The starting design was a 70-residue, four-helix minibinder set against a mostly helical surface of the transcriptional repressor NrdR from the FCB group. All structures and binding changes described here were computed by a predictive model, not measured.

Target sequence: MKCPQCDQPDTRVIDSRPLTKEIGIRRRRECSACGYRFTTYEYIALSPVLVIKSNGTREEFNREKLMHSIQLSCTKRPVSLKTIQNITLEIEQKIEQLGLSEVKSSFIGEEVIHRLRQIDKVAYIRFASVYHEFKDVTEFKEEIKVLEENA

Starting binder: MSEEDRRYEEILRSFFRELRRERRRARAAGLDAFEFLITPEVRRIYRRYFGEDLGDDFADLVEEQRDMFQ

Predicted structure:
Amino acid sequence: MKCPQCDQPDTRVIDSRPLTKEIGIRRRRECSACGYRFTTYEYIALSPVLVIKSNGTREEFNREKLMHSIQLSCTKRPVSLKTIQNITLEIEQKIEQLGLSEVKSSFIGEEVIHRLRQIDKVAYIRFASVYHEFKDVTEFKEEIKVLEENA
Amino acid sequence: MSEEDRRYEEILRSFFRELRRERRRARAAGLDAFEFLITPEVRRIYRRYFGEDLGDDFADLVEEQRDMFQ
Repeated sequence: MKCPQCDQPDTRVIDSRPLTKEIGIRRRRECSACGYRFTTYEYIALSPVLVIKSNGTREEFNREKLMHSIQLSCTKRPVSLKTIQNITLEIEQKIEQLGLSEVKSSFIGEEVIHRLRQIDKVAYIRFASVYHEFKDVTEFKEEIKVLEENA
Repeated sequence: MSEEDRRYEEILRSFFRELRRERRRARAAGLDAFEFLITPEVRRIYRRYFGEDLGDDFADLVEEQRDMFQ
């Protein structure tokens, strides 16, 4: 790796430590030519995941967009911002665990539904009533049928 | 399963059944999903079952989810 001060390629790692909250390595480096010391961070390079919409178009997965949608569902509900952030992170991690370049938007919607149903019933209803209108109508009818049978 | 959970599930079934009935009427009148969700009828159904107004931000939620899922 080139030295940021003198641009010589002869730099060496003098210390390496894993990051505490994410997958990555913090490295302390020293230039053998000029002695300049600097820190680098190494992360796993991940390809963007595309979300397949119900109309067939593709859009890059956006963590902030997902979190904002959950926040709107939780308006005036006793659901902390930390809880909303944790739900968002868990879904993002599950998407990454699939190892796919593309994921259906319905997968994301079902993951939100599952978690909200356990956390706040009103937030769940707000999200679910809207989400079901934007997925296949046949799937909506099946979900209502399941609720009726489980009584 | 608690009695509260059972009552909640009954409310959910009735709510979604009524919402589906109104969706059918709206579709026959030519409304798309976004136009349906922001109707006064949906607000009245929500208030009937949950005792709360959908709030001024419900249209924002509908727009956000349209962008996310459709």

The binder's first three helices gathered around the target's helical stretch from Lys121 to Phe134. Its fourth helix ran between that stretch and target residues Lys65 to Thr75, and its tail reached the loop at target Ser54. Each variant was made from the best design so far, called the current lead.

Tyr46→Glu replaced a helix 3 ring that rested on target Ile125 and Arg126. When it was modeled, the complex was severely destabilized. No reliable placement of the binder emerged, perhaps because a short, charged side chain could not replace the ring's nonpolar surface.

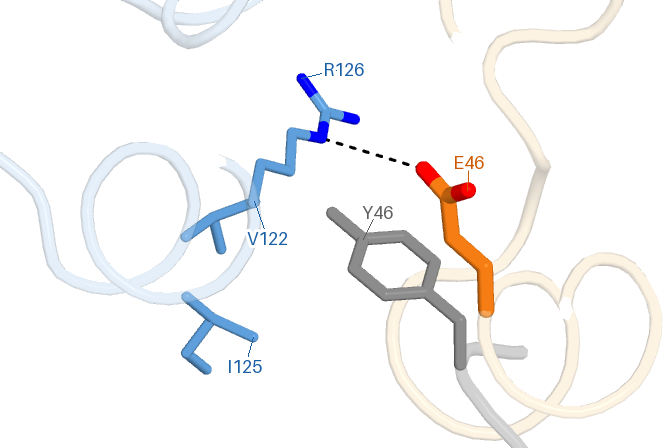
Tyr46→Glu, with the old side chain in gray, the new one in orange, and target Val122, Ile125 and Arg126 in blue. In every panel, a dashed line is a polar contact in that particular model; the text follows the consensus of the predictions, so the two can differ.

Arg66→Met changed a helix 4 residue lying against target Phe134. Computed against the current lead, the outcome was negative for binding. Methionine kept that contact, while binder Leu37 lost its own with Phe134 and binder Arg13 gained a hydrogen bond to the backbone of target Leu147. These mixed shifts gave no clear explanation.

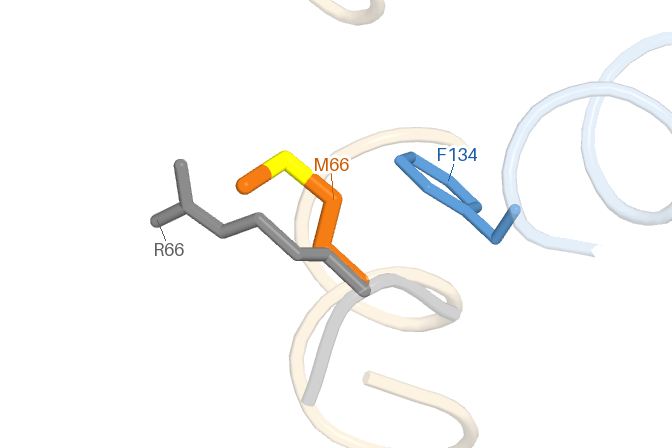
Arg66→Met beside target Phe134.

Tyr8→Arg altered a helix 1 residue that leaned on target Lys121 and hydrogen-bonded to its backbone. The variant was predicted to perform worse than the current lead. Arginine found no lasting partner, and the losses included binder Glu9's salt bridge to target Arg117. A positive charge probably suited this basic patch poorly.

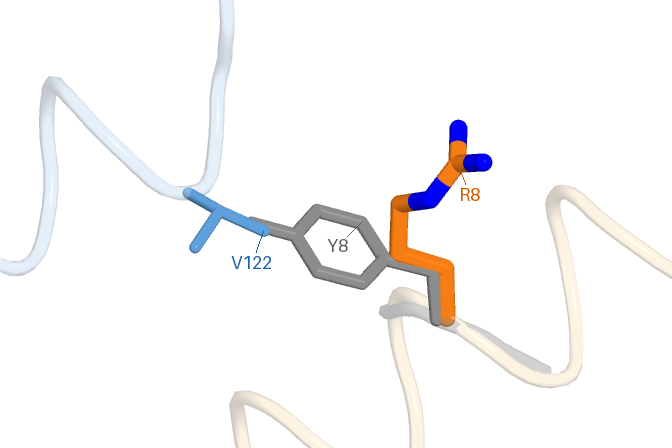
Tyr8→Arg near target Val122, with the old binder overlaid on the new pose.

Tyr8→Phe and Leu37→Met came together, removing the hydroxyl near target Lys121 and changing a helix 2 residue that touched target Val130, Glu133 and Phe134. The pair strengthened the predicted interaction and was carried forward. Phe8 met target Lys121 and Ile125, while Met37 traded target Phe134 for Ser129. The ring at position 8 seemed more useful than its hydrogen bond, though neither edit could be credited alone.

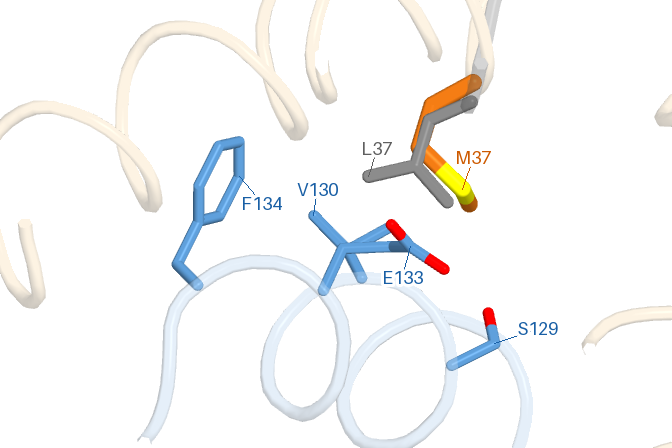
Leu37→Met among target Ser129, Val130, Glu133 and Phe134.

Leu12→Tyr and Arg20→Val both fell in helix 1, where the leucine touched target Tyr124 and the arginine had no stable partner. Predicted affinity declined from the current lead. Tyr12 hydrogen-bonded to target Tyr124 and reached Ile125, and Val20 grazed target Phe140 and Ile144. The added contacts did not explain the decline, although valine's low helix propensity may have contributed.

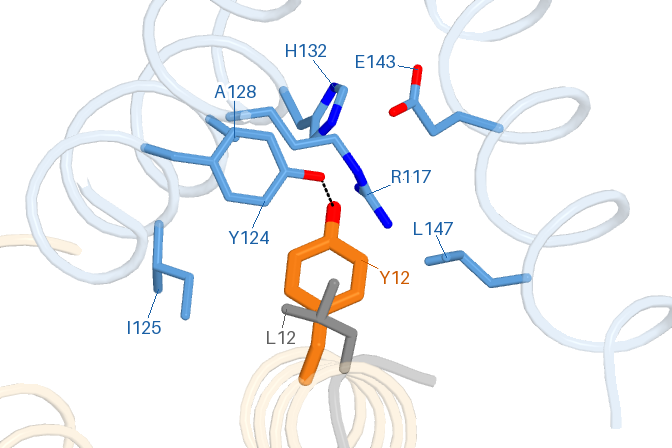
Leu12→Tyr with surrounding target residues, including Tyr124, Ile125 and Ala128.

Gln65→Leu replaced a helix 4 amide that hydrogen-bonded to the backbone of target Phe127 and Tyr131 and also touched Val130 and Phe134. In the model, the complex was stabilized, and this variant became the current lead. Leucine gave up the hydrogen bonds and nestled against target Phe127 and Val130. In such nonpolar surroundings, those bonds probably had not repaid the cost of burying an amide.

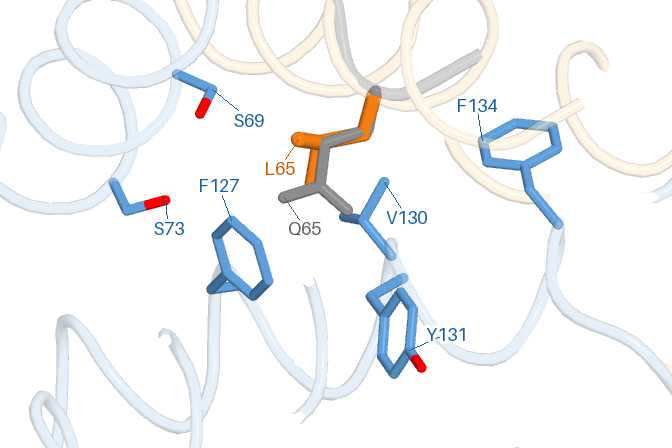
Gln65→Leu among target Phe127, Val130, Tyr131 and Phe134.

Leu19→Met was paired with Tyr46→Ile. The leucine had brushed target Ser129, while the tyrosine hydrogen-bonded to that serine and covered target Ile125 and Arg126. The computed outcome was negative for binding. Met19 made no persistent contact, and Ile46 only skimmed the serine. As with the earlier glutamate, losing the ring was a plausible cause, but the two edits were not separated.

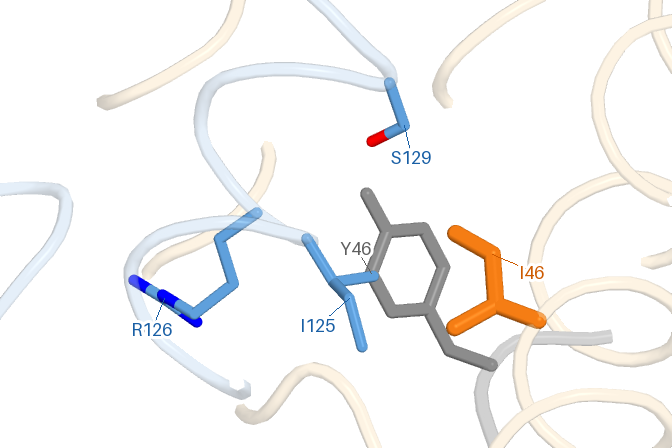
Tyr46→Ile beside target Ile125, Arg126 and Ser129.

Phe58→Arg and Asp67→Glu both changed helix 4. The phenylalanine sat against target Val130, and the aspartate formed a salt bridge with target Lys65 while lying near the like-charged target Glu59. This variant was predicted to perform far worse than the current lead. Arg58 held no steady contact, and Glu67 lost the salt bridge but kept its backbone hydrogen bonds to target Lys53 and Lys65. Either a charge in a nonpolar site or the broken ion pair could have been responsible.

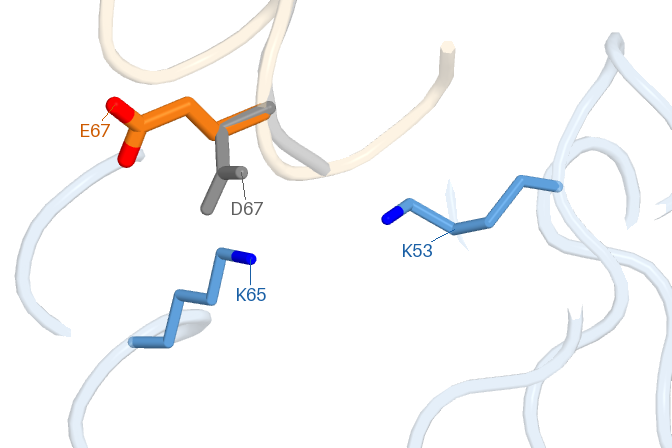
Asp67→Glu with target Lys53 and Lys65.

Leu54→Met changed a residue in the loop before helix 4 that lightly touched target Arg126. The edit weakened the modeled interaction. The backbone of Met54 hydrogen-bonded to that arginine, binder Glu64 reached target His68, and binder Met37 lost target Ser129. The contacts left the cause unclear.

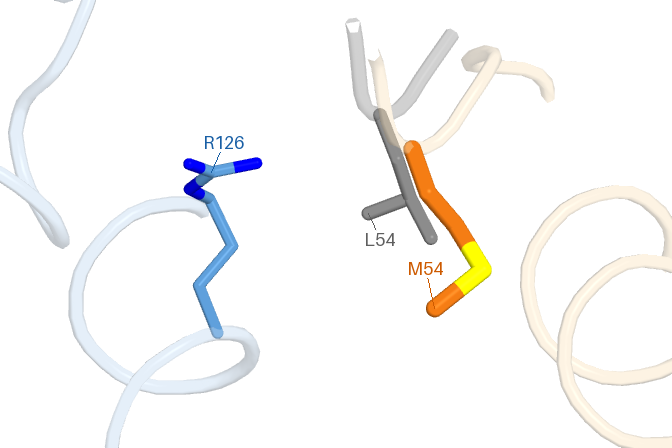
Leu54→Met next to target Arg126.

Phe69→Met replaced the ring at the end of helix 4, which lay among target Ser105, Gly109, Phe127 and Tyr131. Predicted affinity showed no real departure from the current lead, and the edit was not kept. Methionine preserved the backbone hydrogen bonds to target Ser54 and exchanged target Gly109 and Phe127 for Phe134 and Lys135, while binder Met68 and Gln70 lost contacts. A flexible nonpolar chain apparently could stand in for the ring.

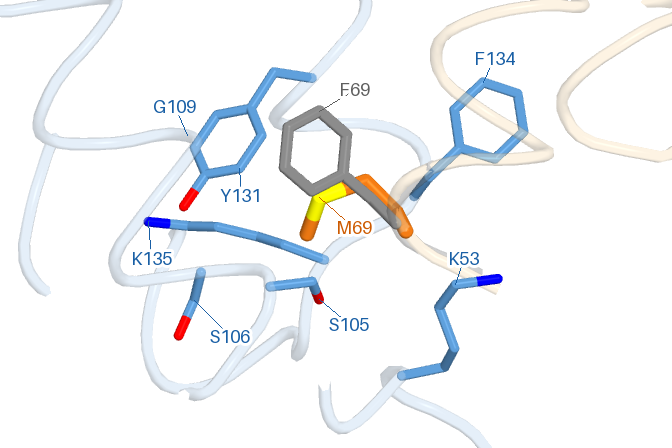
Phe69→Met among target Ser105, Gly109, Tyr131, Phe134 and Lys135.

Phe15→Tyr and Asp57→Ala changed a helix 1 ring touching target Ile125 and Ser129 and a helix 4 carboxylate hydrogen-bonded to target Thr75. When the pair was modeled, the complex was stabilized, and both edits joined the current lead. Tyr15 kept the ring's contacts and added a hydrogen bond to the serine. Ala57 still touched the threonine, though binder Glu52 lost its salt bridge to target Arg77. The new hydrogen bond, alanine's preference for helices, or both may have helped.

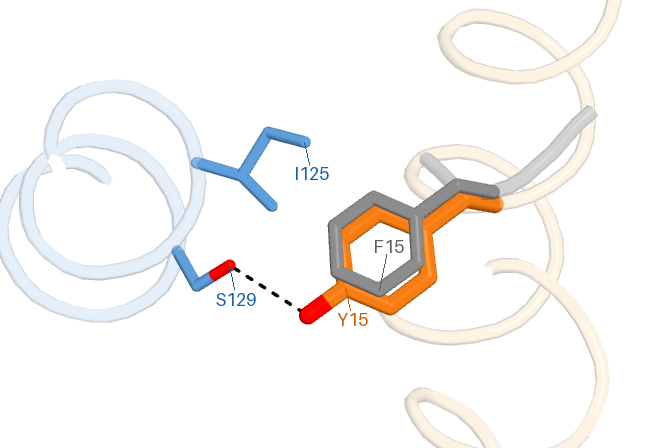
Phe15→Tyr beside target Ile125 and Ser129.

Phe69→His returned to the ring seated among target Ser105, Gly109, Phe127 and Tyr131. The computed result was strongly negative for binding. The binder adopted a different pose, with His69 against target Lys145 and Glu148. Since methionine had been tolerated, the original site probably needed nonpolar character more than a ring.

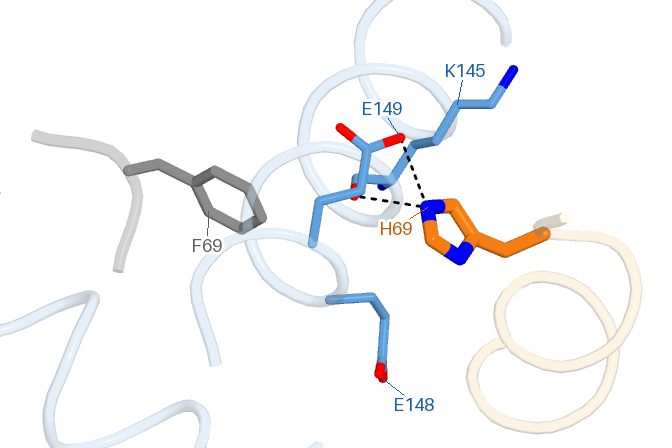
Phe69→His near target Lys145, Glu148 and Glu149, with the old binder overlaid on the new pose.

Leu54→Met was then combined with Leu61→Phe. The backbone of Leu54 hydrogen-bonded to target Arg126, and Leu61 in helix 4 sat between target Leu72, Ser73, Arg126 and Val130. Predicted performance was far worse than the current lead's. Met54 touched the arginine without that bond, and Phe61 additionally reached target Phe127, but binder Ala57 and Asp60 lost target Thr75 and Leu72, respectively. The bulky ring may have levered helix 4 away, although Met54 had already been unfavorable alone.

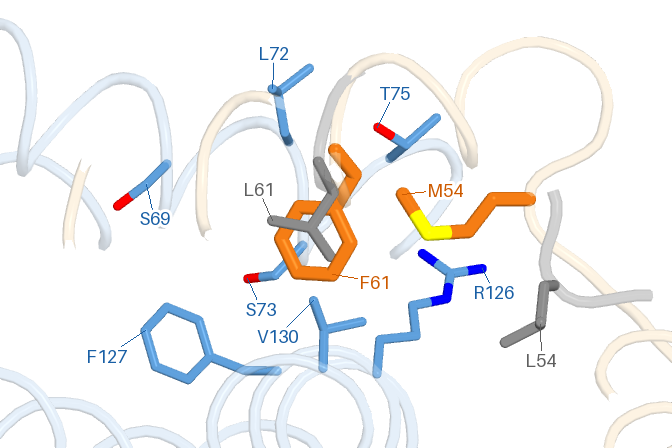
Leu61→Phe and Leu54→Met with target Leu72, Ser73, Thr75, Arg126, Phe127 and Val130.

Met37→Leu restored the original helix 2 residue where methionine touched target Ser129, Val130 and Glu133. It strengthened the predicted interaction and was kept. Leucine released the serine and regained target Phe134, probably a better partner for a nonpolar side chain. This suggested that the earlier paired gain had come from Tyr8→Phe, though other positions had changed since.

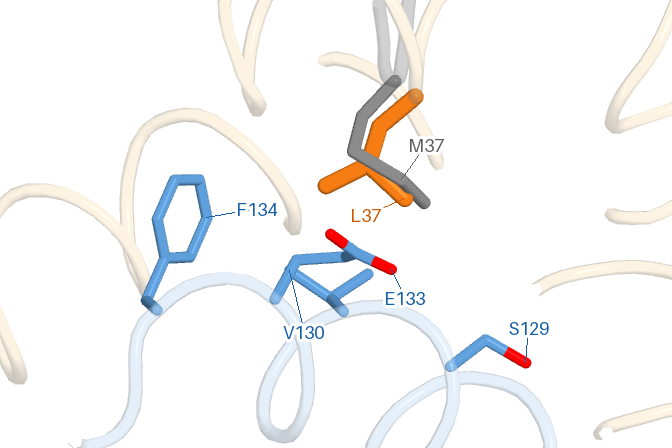
Met37→Leu among target Ser129, Val130, Glu133 and Phe134.

Glu64→Ile replaced a helix 4 residue that hydrogen-bonded to target His68 and touched Ser69 and Leu72. Computed affinity stayed about level, so the current lead stood. Isoleucine touched the same residues plus target Lys65, and binder Asp67 swapped its backbone bond to that lysine for a salt bridge with target Lys53. Extra nonpolar contact may have offset the lost hydrogen bonding.

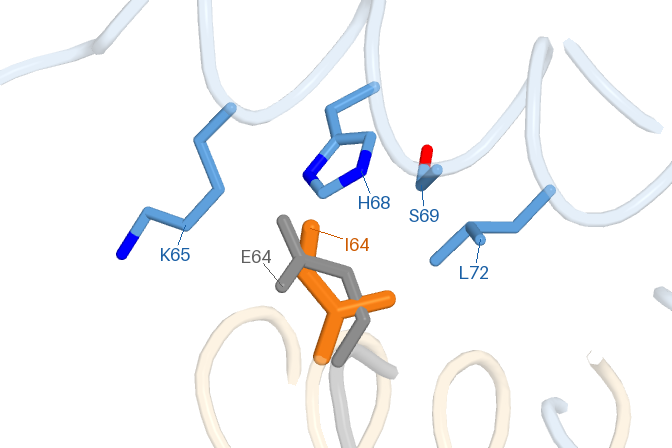
Glu64→Ile beside target Lys65, His68, Ser69 and Leu72.

Val62→Leu enlarged a helix 4 side chain resting on target Val130 and Phe134. The modeled complex was greatly destabilized. Leucine retained only Val130, and binder Asp56 lost its salt bridge to target Lys76. The site seemed to fit valine's compact shape too closely to accept a longer chain.

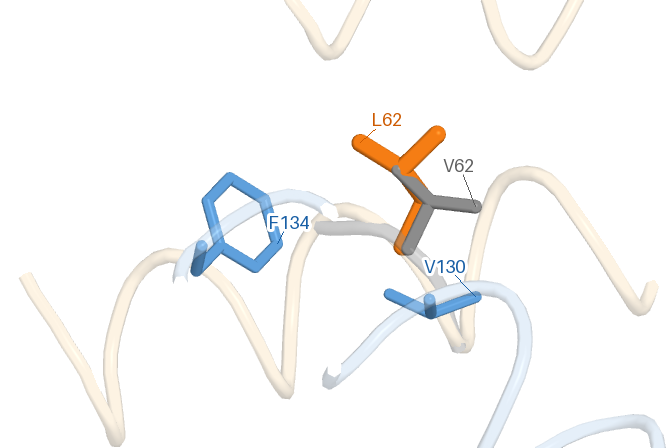
Val62→Leu with target Val130 and Phe134.

Arg13→Glu reversed the charge of a helix 1 residue touching target Leu147. The computed outcome was flat for binding, and the edit was dropped. Glutamate made no lasting contact, suggesting that this peripheral position contributed little.

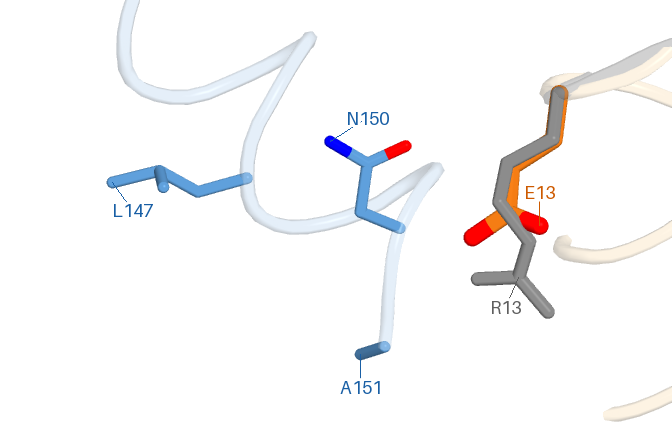
Arg13→Glu near target Leu147, Asn150 and Ala151.

The best design overall was the variant that restored Leu37, differing from the start by Tyr8→Phe, Phe15→Tyr, Asp57→Ala and Gln65→Leu. Its interface was modeled with confidence, and its predicted binding was far better than the starting design's.

Final binder: MSEEDRRFEEILRSYFRELRRERRRARAAGLDAFEFLITPEVRRIYRRYFGEDLGDAFADLVEELRDMFQ

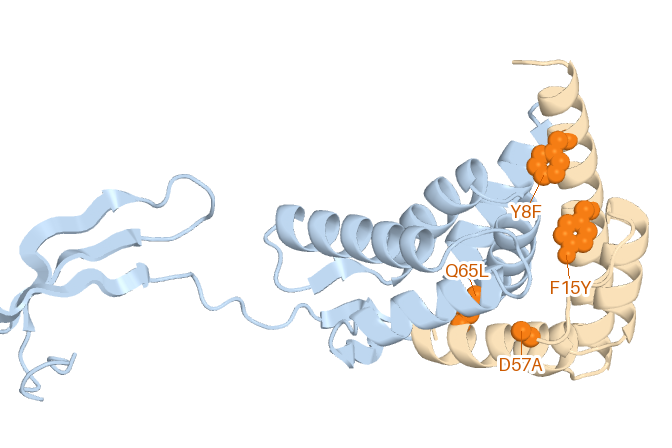
The final complex, with the target in pale blue, the binder in pale orange and the side chains that differ from the start as orange spheres.

Taken together, the predictions favored close-fitting nonpolar cover over target Ile125, Phe127, Val130 and Phe134. Around Ile125, that meant aromatic rings at binder positions 8, 15 and 46, with Tyr15 also offering a hydroxyl to target Ser129. Around Val130, it meant leucines at binder positions 37, 61 and 65, phenylalanine at 58 and a compact valine at 62. Binder position 69 accepted phenylalanine or methionine, and the loop preferred leucine to methionine at 54. The best design also had Ala57 against target Thr75 and Asp67 paired with target Lys65, though the evidence for positions 15, 57, 58, 61 and 67 came only from paired edits. Binder positions 13 and 64 tolerated the changes tried. The predictions argued against charged or more polar replacements for the rings at 8, 46 and 69, and against extra bulk at 62 and possibly 61.